# Fitting a helical minibinder to the greasy face of UbiT

This site on UbiT, a bacterial accessory factor in ubiquinone biosynthesis, poses a problem of shape. Its leucines, isoleucines and phenylalanines offer few directional interactions, so a binder has to cover them with well-fitting nonpolar side chains while accommodating the charged residues nearby.

Target sequence: MPLLNGIDQRIPLPLKQLAAEAPLNRLFSDAIAEGEFNDFEGRRIRLEINGGQPGITLGYWAGRLRVLNGPGEATIRGSVGAFRTLAERKQDPDQLFFQRRLVIEGDTELGLALKNLLDSLDWHLRLRDFLKPW

Starting binder, 78 residues in two helices: RRRRRRRREREERRRRRRRRRKILVAAIFAAAAILIPLEPLLRALASGSGSAEEVRRAVEQLARAIKIAERILRDARQ

In silico complex, binder last:
């Protein structure tokens, strides 16, 4: 896969923006209007998939969620399988972090806050309840 | 009477902080869900032979993941 590494690592920013930014802002438009992201203004968090570098950096300013390249104050990194396992509720987030299938790196204060937030939610009960129609 | 008002105001601030945490988690899930279909798209582009069908499937997977995140967000705000 050497050829894929050279190309895969640099998905064009306009493609990420087309794929992600408009849907995110549509999805969260009511939350934005209610000021739910104001504490996040000027901050950046990055999400990455292992092995490649398809990733996005999420920011917020001027009333919009922003999709960017470049670093964030913290990075959540994991395999496609780890993110899928989390979404499907096959493991607790704690287990994925303990097994190093999800990793938070960078700004320790922000990363710890995100880890603690994820750990404080009752993922099995609340997310199962929300996803039951699946 | 004045103490009851301040107690209610403190409870409202705590509820707002909890709601904002849930919404940030939903945004993180939505962003992670977007990354998953990018991998097949990236492979199609890197191979130089990516078909329109492969791209369309990746976009459809992205749309489904966003709808799931929308439901999670909506329920978290109630």
């Amino acid at each position: 896969m050497p050829l894929l590494n050279g190309i895969d690592q640099r998905i064009p920013l306009p493609l990420k923006q087309l794929a992600a930014e408009a849907p995110l802002n549509r999805l969260f438009s009511d939350a934005i209007a209610e000021g739910e992201f104001n504490d996040f203004e000027g901050r950046r968090i990055r999400l990455e998939i292992n092995g490649g570098q398809p990733g996005i950096t999420l920011g917020y300013w001027a009333g919009r969620l922003r999709v960017l390249n470049g670093p964030g104050e913290a990075t959540i990194r994991g395999s496609v399988g780890a993110f899928r396992t989390l979404a499907e509720r096959k493991q607790d987030p704690d287990q994925l972090f303990f097994q190093r299938r999800l990793v938070i790196e960078g700004d320790t204060e922000l990363g710890l806050a995100l880890k603690n937030l994820l750990d404080s939610l009752d993922w099995h009960l609340r997310l199962r309840d929300f996803l039951k129609p699946w | 009477r004045r103490r009851r008002r301040r107690r209610r105001e403190r409870e409202e601030r705590r509820r707002r902080r909890r709601r904002r945490r849930k919404i940030l988690v939903a945004a993180i899930f939505a962003a992670a869900a977007i990354l998953i279909p990018l991998e097949p798209l990236l492979r199609a582009l890197a191979s130089g032979s990516g078909s329109a069908e492969e791209v369309r499937r990746a976009v459809e997977q992205l749309a489904r993941a966003i709808k799931i995140a929308e439901r999670i967000l909506r329920d978290a705000r109630q």

The structures here were all modeled, so every effect on binding is a prediction, not a measurement. Each round began from the best design so far, and substitutions always refer to the binder.

## Contacts along both helices

Round 1 combined L24Q/A27T/A32R/I66V. The binder's Leu24 had grazed target Leu114, and Ala32 had grazed target Leu47 and Phe83. Ala27 rested on the target's Phe28 and Phe37, and Ile66 on its Pro23. The result was a large predicted loss, with no reliable pose. Putting polar groups against nonpolar surface may have been costly, but no single substitution could be blamed.

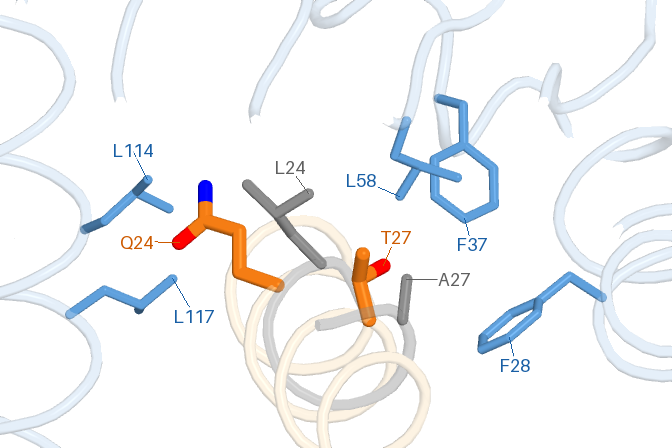
L24Q and A27T overlaid on the earlier pose near target Phe28, Phe37 and Leu114, with old side chains gray, new ones orange and target residues blue. Only one of the repeated predictions is pictured each time, with dashes for its possible hydrogen bonds; the description keeps to bonds found in a majority of the models.

Round 2 tried L35F/E39K/L45A/I72Q. Binder Leu35 had lain against target Gly55 and Ile56, Glu39 had brushed target Val80, and Ile72 had met target Leu127 and Phe130. Leu45 had no lasting contact. The variant underperformed in silico, and its placement was too uncertain to show why.

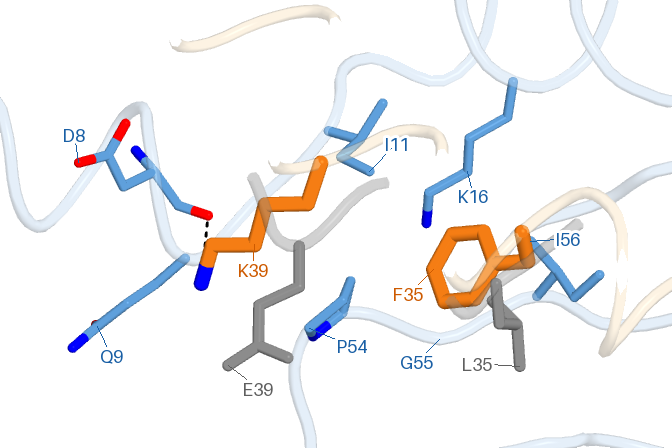
L35F and E39K near target Ile11, Pro54, Gly55 and Ile56.

Round 3 brought R20K/A46M/E70L/I72F. Binder Arg20 had formed salt bridges with target Glu36 and Asp39, while Ala46 had no steady partner. Glu70 touched target Leu27, and Ile72 target Leu127 and Phe130. The set was predicted to be damaging. It too lacked a trustworthy pose, and the starting design stayed.

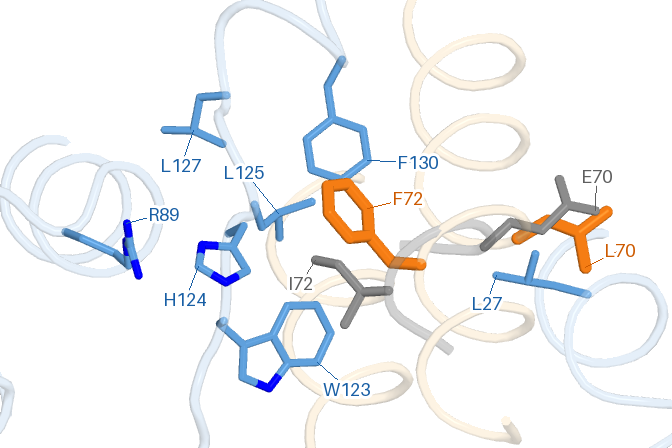
I72F and E70L near target Leu27, Leu127 and Phe130.

## The first helix and its aromatic neighbors

In round 4, R21L/F29V replaced an arginine lying on target Leu117 and a phenylalanine touching target Leu86, Trp123 and Leu127. The pair gave a predicted gain and was carried forward. The pose shifted, placing binder Leu21 on target Ala113 and Leu114, and Val29 on target Leu86 and Ala87. Leucine probably suited that nonpolar patch better than a charge, and the smaller valine may have let the helix reseat, though neither was tested alone.

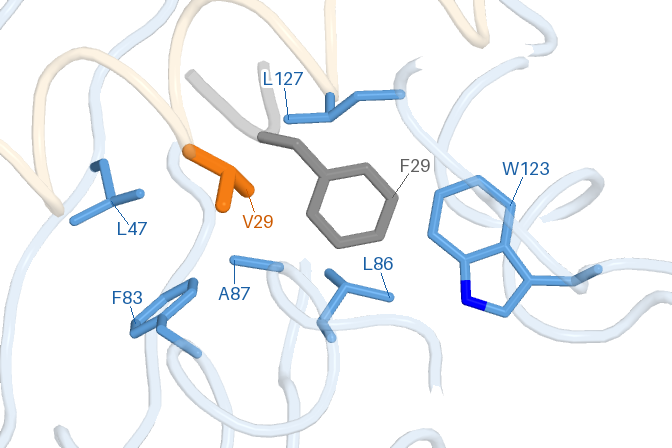
F29V among target Leu86, Ala87, Trp123 and Leu127.

Round 5 introduced A27M/L42D/I66W/L73M. Binder Ala27 had touched target Phe28 and Phe37, Leu42 target Leu15, and Leu73 target Leu27, while Ile66 now had no steady partner. The variant outperformed in silico and became the best design so far.

In another shifted pose, binder Met27 kept both phenylalanines and reached target Leu24, Leu58 and Leu65, apparently filling space that alanine left empty. Asp42 formed a salt bridge with target Arg10. Trp66 lay on target Ala19 and Pro23, hydrogen bonding to the Ala19 backbone, and Met73 spanned target Leu27 and Phe28. Any of these could have contributed.

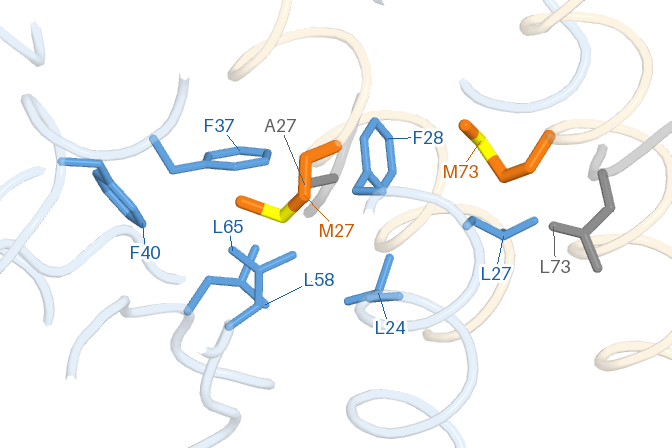
A27M and L73M near target Leu24, Leu27, Phe28, Phe37, Leu58 and Leu65.

Round 6 tested A30F/L35W/I36V/L41V. Binder Ala30 had lightly touched target Leu24 and Phe28, and Leu35 had covered target Leu47, Glu48, Ile49, Gly55 and Phe83. Ile36 sat on target Phe83 and Arg84, and Leu41 on target Ile11. A predicted loss followed. Phe30 picked up target Leu27 and Leu131, Trp35 added target Ile56, and Val36 kept its partners. However, binder Val41 and Leu38 both lost target Ile11, so the bulky rings may have disturbed packing farther along.

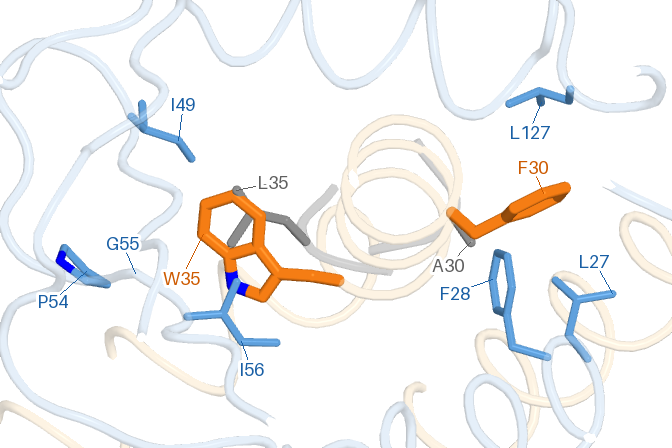
L35W and A30F near target Leu27, Phe28, Ile49, Gly55 and Ile56.

## The margins of the second helix

Round 7 made only R71Q, at a binder position with no steady target contact. It was predicted to be advantageous and was kept. Gln71 found no partner either. Elsewhere, binder Ile23 gained target Phe28 and Val25 gained target Leu118, while Val29 lost target Ala87. Removing a charge from this arginine-rich binder may have helped indirectly, but the contacts did not establish a cause.

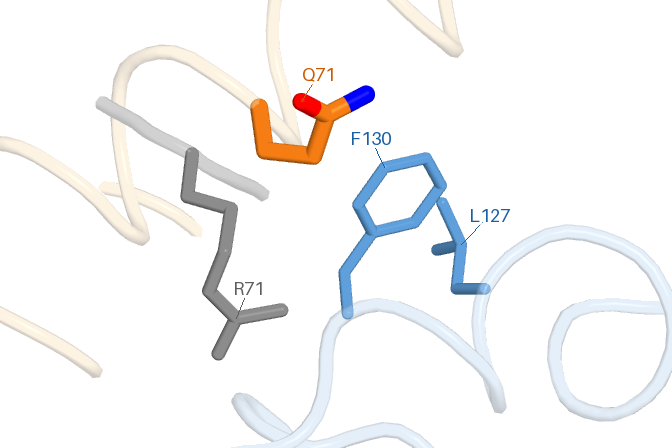
R71Q near target Leu127 and Phe130, with the old binder overlaid on the new pose.

Round 8 turned to I68T, where the isoleucine had only skimmed target Ala87. The predicted loss was large. Thr68 made no steady contact, and binder Val25 lost target Leu118. So faint an original contact hardly explained this; perhaps isoleucine supported the binder's own fold.

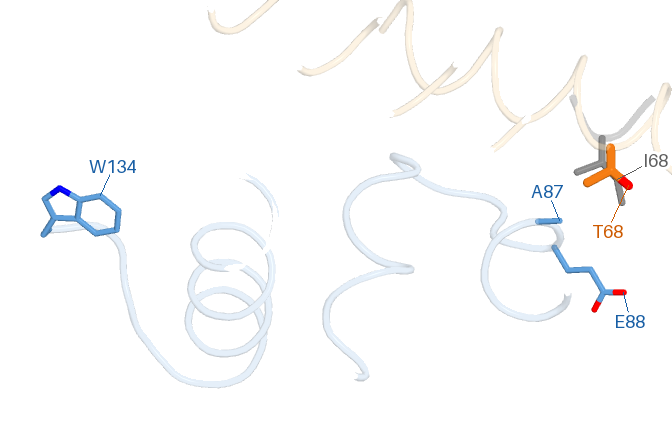
I68T near target Ala87, Glu88 and Trp134.

In round 9, D75E lengthened an aspartate that had been just within reach of target Arg89. It underperformed in silico by a wide margin. Glu75 still only brushed that arginine, and binder Ile23 lost target Phe28. The local contacts offered no explanation.

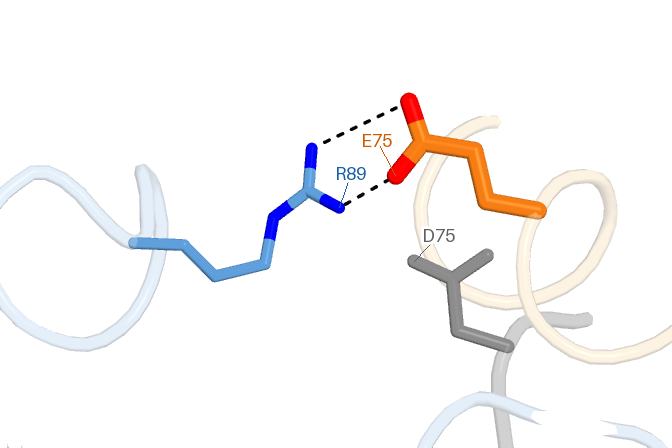
D75E beside target Arg89, with the old binder overlaid on the new pose.

## The middle of the first helix

Round 10 took I36V by itself, trimming a side chain that lay on target Phe83 and Arg84. It was predicted to be tolerated, with essentially no change, and was not adopted. Val36 kept both partners and added target Val80, suggesting that either branched side chain could cover this spot.

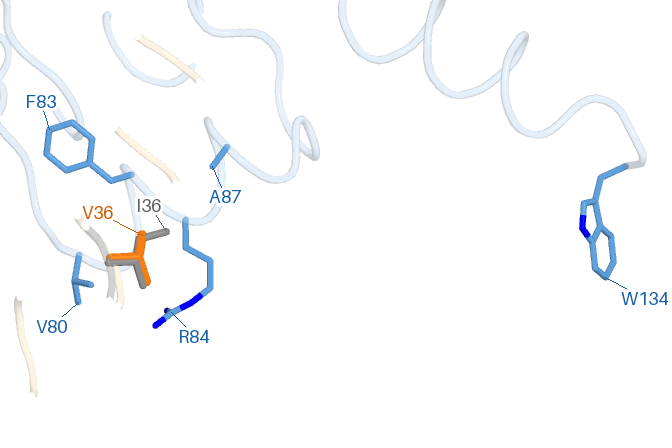
I36V against target Val80, Phe83 and Arg84.

Round 11 paired V25F/I36V. Binder Val25 had nestled against target Leu117, Leu118 and Leu121, with Ile36 on target Phe83 and Arg84. This pair was predicted to be damaging. Phe25 reached target Pro93 and Trp123 but gave up Leu121, while Val36 behaved as before. Since I36V alone was neutral, the phenylalanine was the likely cause, perhaps fitting the leucine cluster less well.

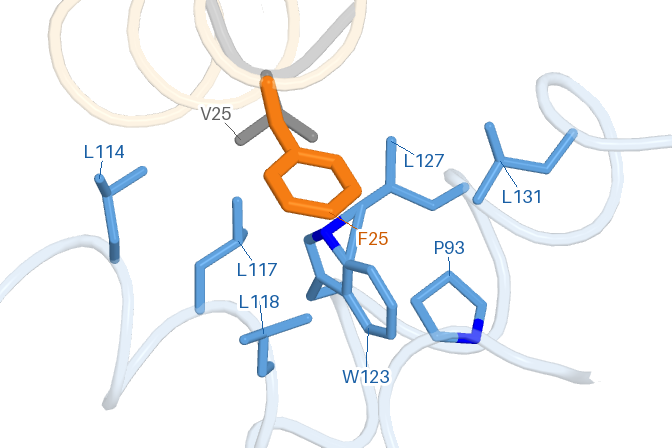
V25F among target Pro93, Leu117, Leu118 and Trp123.

Round 12 made A30L, enlarging an alanine that rested on target Phe28. It produced a large predicted loss. Leu30 gained no new partner, while binder Val25, Ile34 and Leu35 lost target Leu118, Leu24 and Pro54, respectively. Leucine may have nudged the helix out of place. Size alone was probably not the whole story, since the round 6 variant carrying Phe30 fell less far.

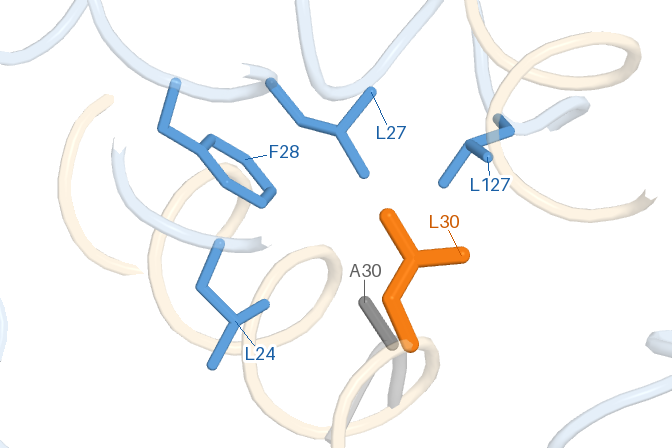
A30L near target Leu24, Leu27 and Phe28.

Round 13 combined K22M/I23H/I36G/L62T. Binder Lys22 had grazed target Leu117, and Ile23 had touched target Phe28, Glu36 and Phe37. Ile36 covered target Phe83 and Arg84, and Leu62 target Ala19. The set was predicted to be severely damaging. Met22 gained neighbors, including target Leu127 and Phe130, but His23 lost target Phe28, Gly36 merely brushed target Val80, and Thr62 lost its contact. Weaker nonpolar packing and a helix-destabilizing glycine were both plausible causes.

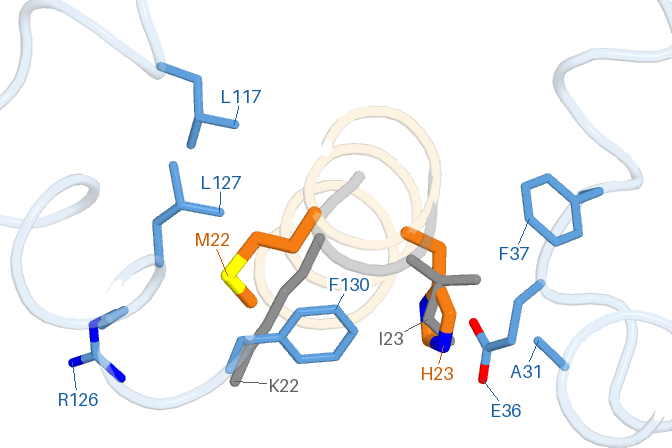
I23H and K22M near target Glu36, Phe37, Leu117 and Phe130.

## The core pocket and the charged rim

Round 14 restored two starting residues with M27A/D42L. Binder Met27 had reached target Leu24, Phe28, Phe37, Leu58 and Leu65, and Asp42 had paired with target Arg10. The variant strongly underperformed in silico. The pose shifted, Ala27 retained only the phenylalanines, and Leu42 traded the salt bridge for packing on target Ile11 and Leu15. Binder Trp66 and Met73 were still present, so at least one of Met27 and Asp42 evidently mattered.

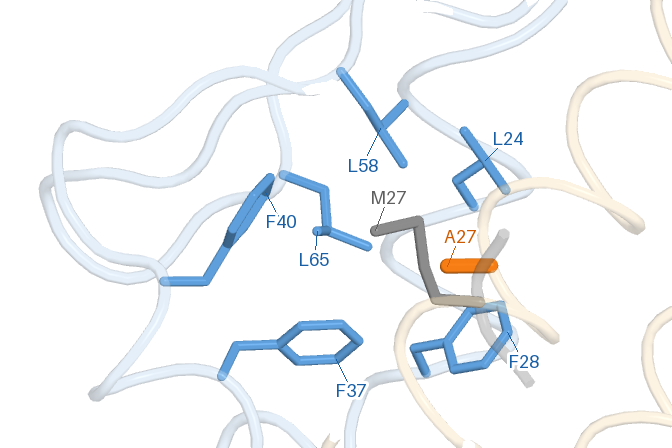
M27A among target Leu24, Phe28, Phe37, Leu58 and Leu65.

Round 15 applied A65E to a binder alanine with no steady target partner. The outcome was a large predicted loss. Glu65 did form a salt bridge with target Arg84, but binder Ile23, Val25 and Ala31 lost target Phe28, Leu117 and Leu58, respectively. The new ion pair may have come at the expense of central packing.

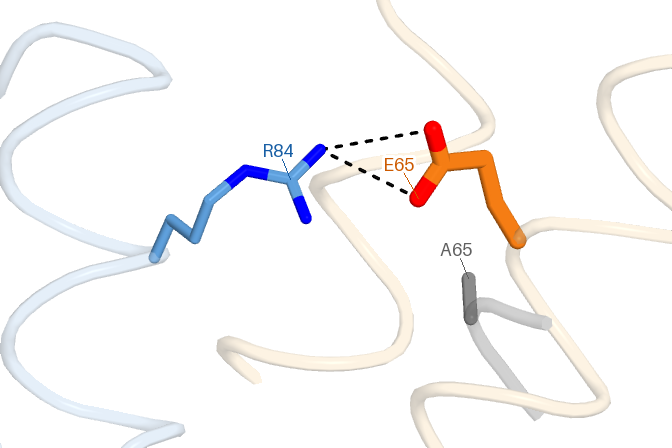
A65E beside target Arg84, with the old binder overlaid on the new pose.

Round 16 joined A46E/D75E. Binder Ala46 had rested on target Arg10, and Asp75 had grazed target Arg89. The pair was predicted to be highly damaging. Glu46 touched Arg10 without forming a salt bridge, and Glu75 had no steady contact. D75E had already fared badly alone, so the effect of A46E remained unclear.

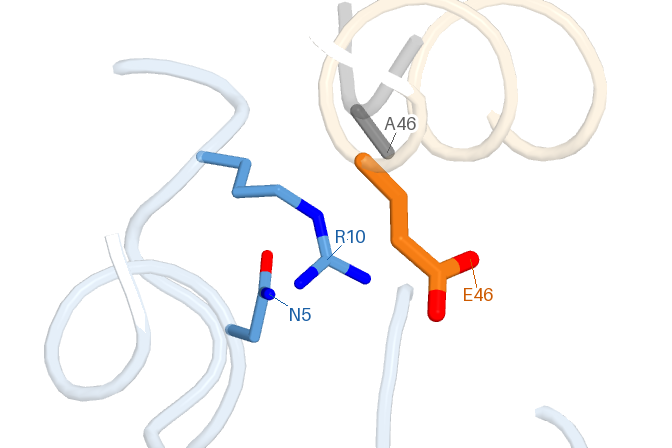
A46E near target Asn5 and Arg10.

Round 17 tried A26S/A31Y/E39F/D42N. Binder Ala26 had touched target Phe28, and Ala31 target Leu58. Glu39 lay along target Ile49, Pro54 and Val80, and Asp42 paired with target Arg10. The predicted loss was large, and no dependable pose emerged. Crowding by the new rings or removal of the Asp42 charge could have contributed.

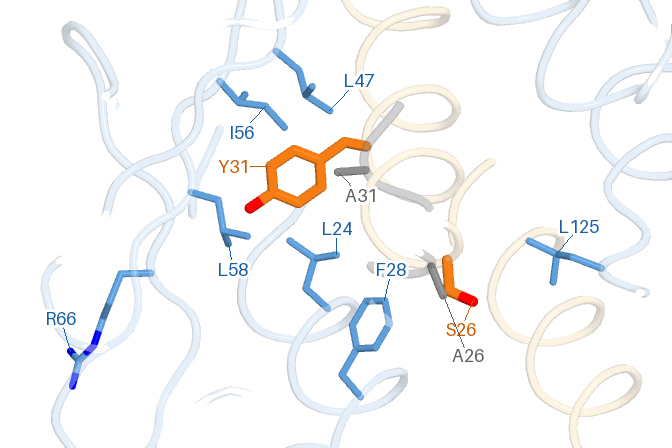
A31Y and A26S near target Leu24, Phe28, Leu47 and Leu58.

## What the UbiT surface asks of a binder

The best design overall came from round 7 and carried R21L/A27M/F29V/L42D/I66W/R71Q/L73M. It far outperformed the start in silico, with a confidently modeled interface.

Final binder: RRRRRRRREREERRRRRRRRLKILVAMIVAAAAILIPLEPLDRALASGSGSAEEVRRAVEQLARAWKIAEQIMRDARQ

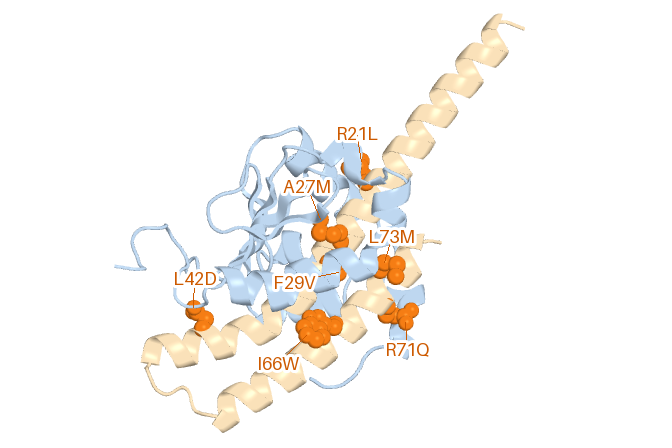
The final complex, with the target pale blue, the binder pale orange and side chains that differ from the start as orange spheres.

The predictions favor a largely aliphatic face on the binder's first helix. Met27 reaches into the pocket around target Phe28, Phe37 and Leu58, with Ile23 alongside. Leu21, Leu24, Val25 and Ile28 cover the patch around target Leu114 and Leu117, and Val29 meets target Leu86. Leu35 lies on the target's strands, and either isoleucine or valine at binder position 36 covers target Phe83.

At the rim, the favored design pairs binder Asp42 with target Arg10, and binder Arg19 and Arg20 with target Glu36. Its second helix sets Trp66 on target Ala19 and Pro23, and Met73 on target Leu27 and Phe28. Many of these residues were tested only in groups, or never changed, so their individual value is uncertain.

Away from close contact, the predictions favor Gln71 and retaining Ala65, Ile68 and Asp75 in the binder. They argue against leucine at position 30, probably against phenylalanine at 25, and against extra contacts or salt bridges that come at the cost of the central nonpolar fit.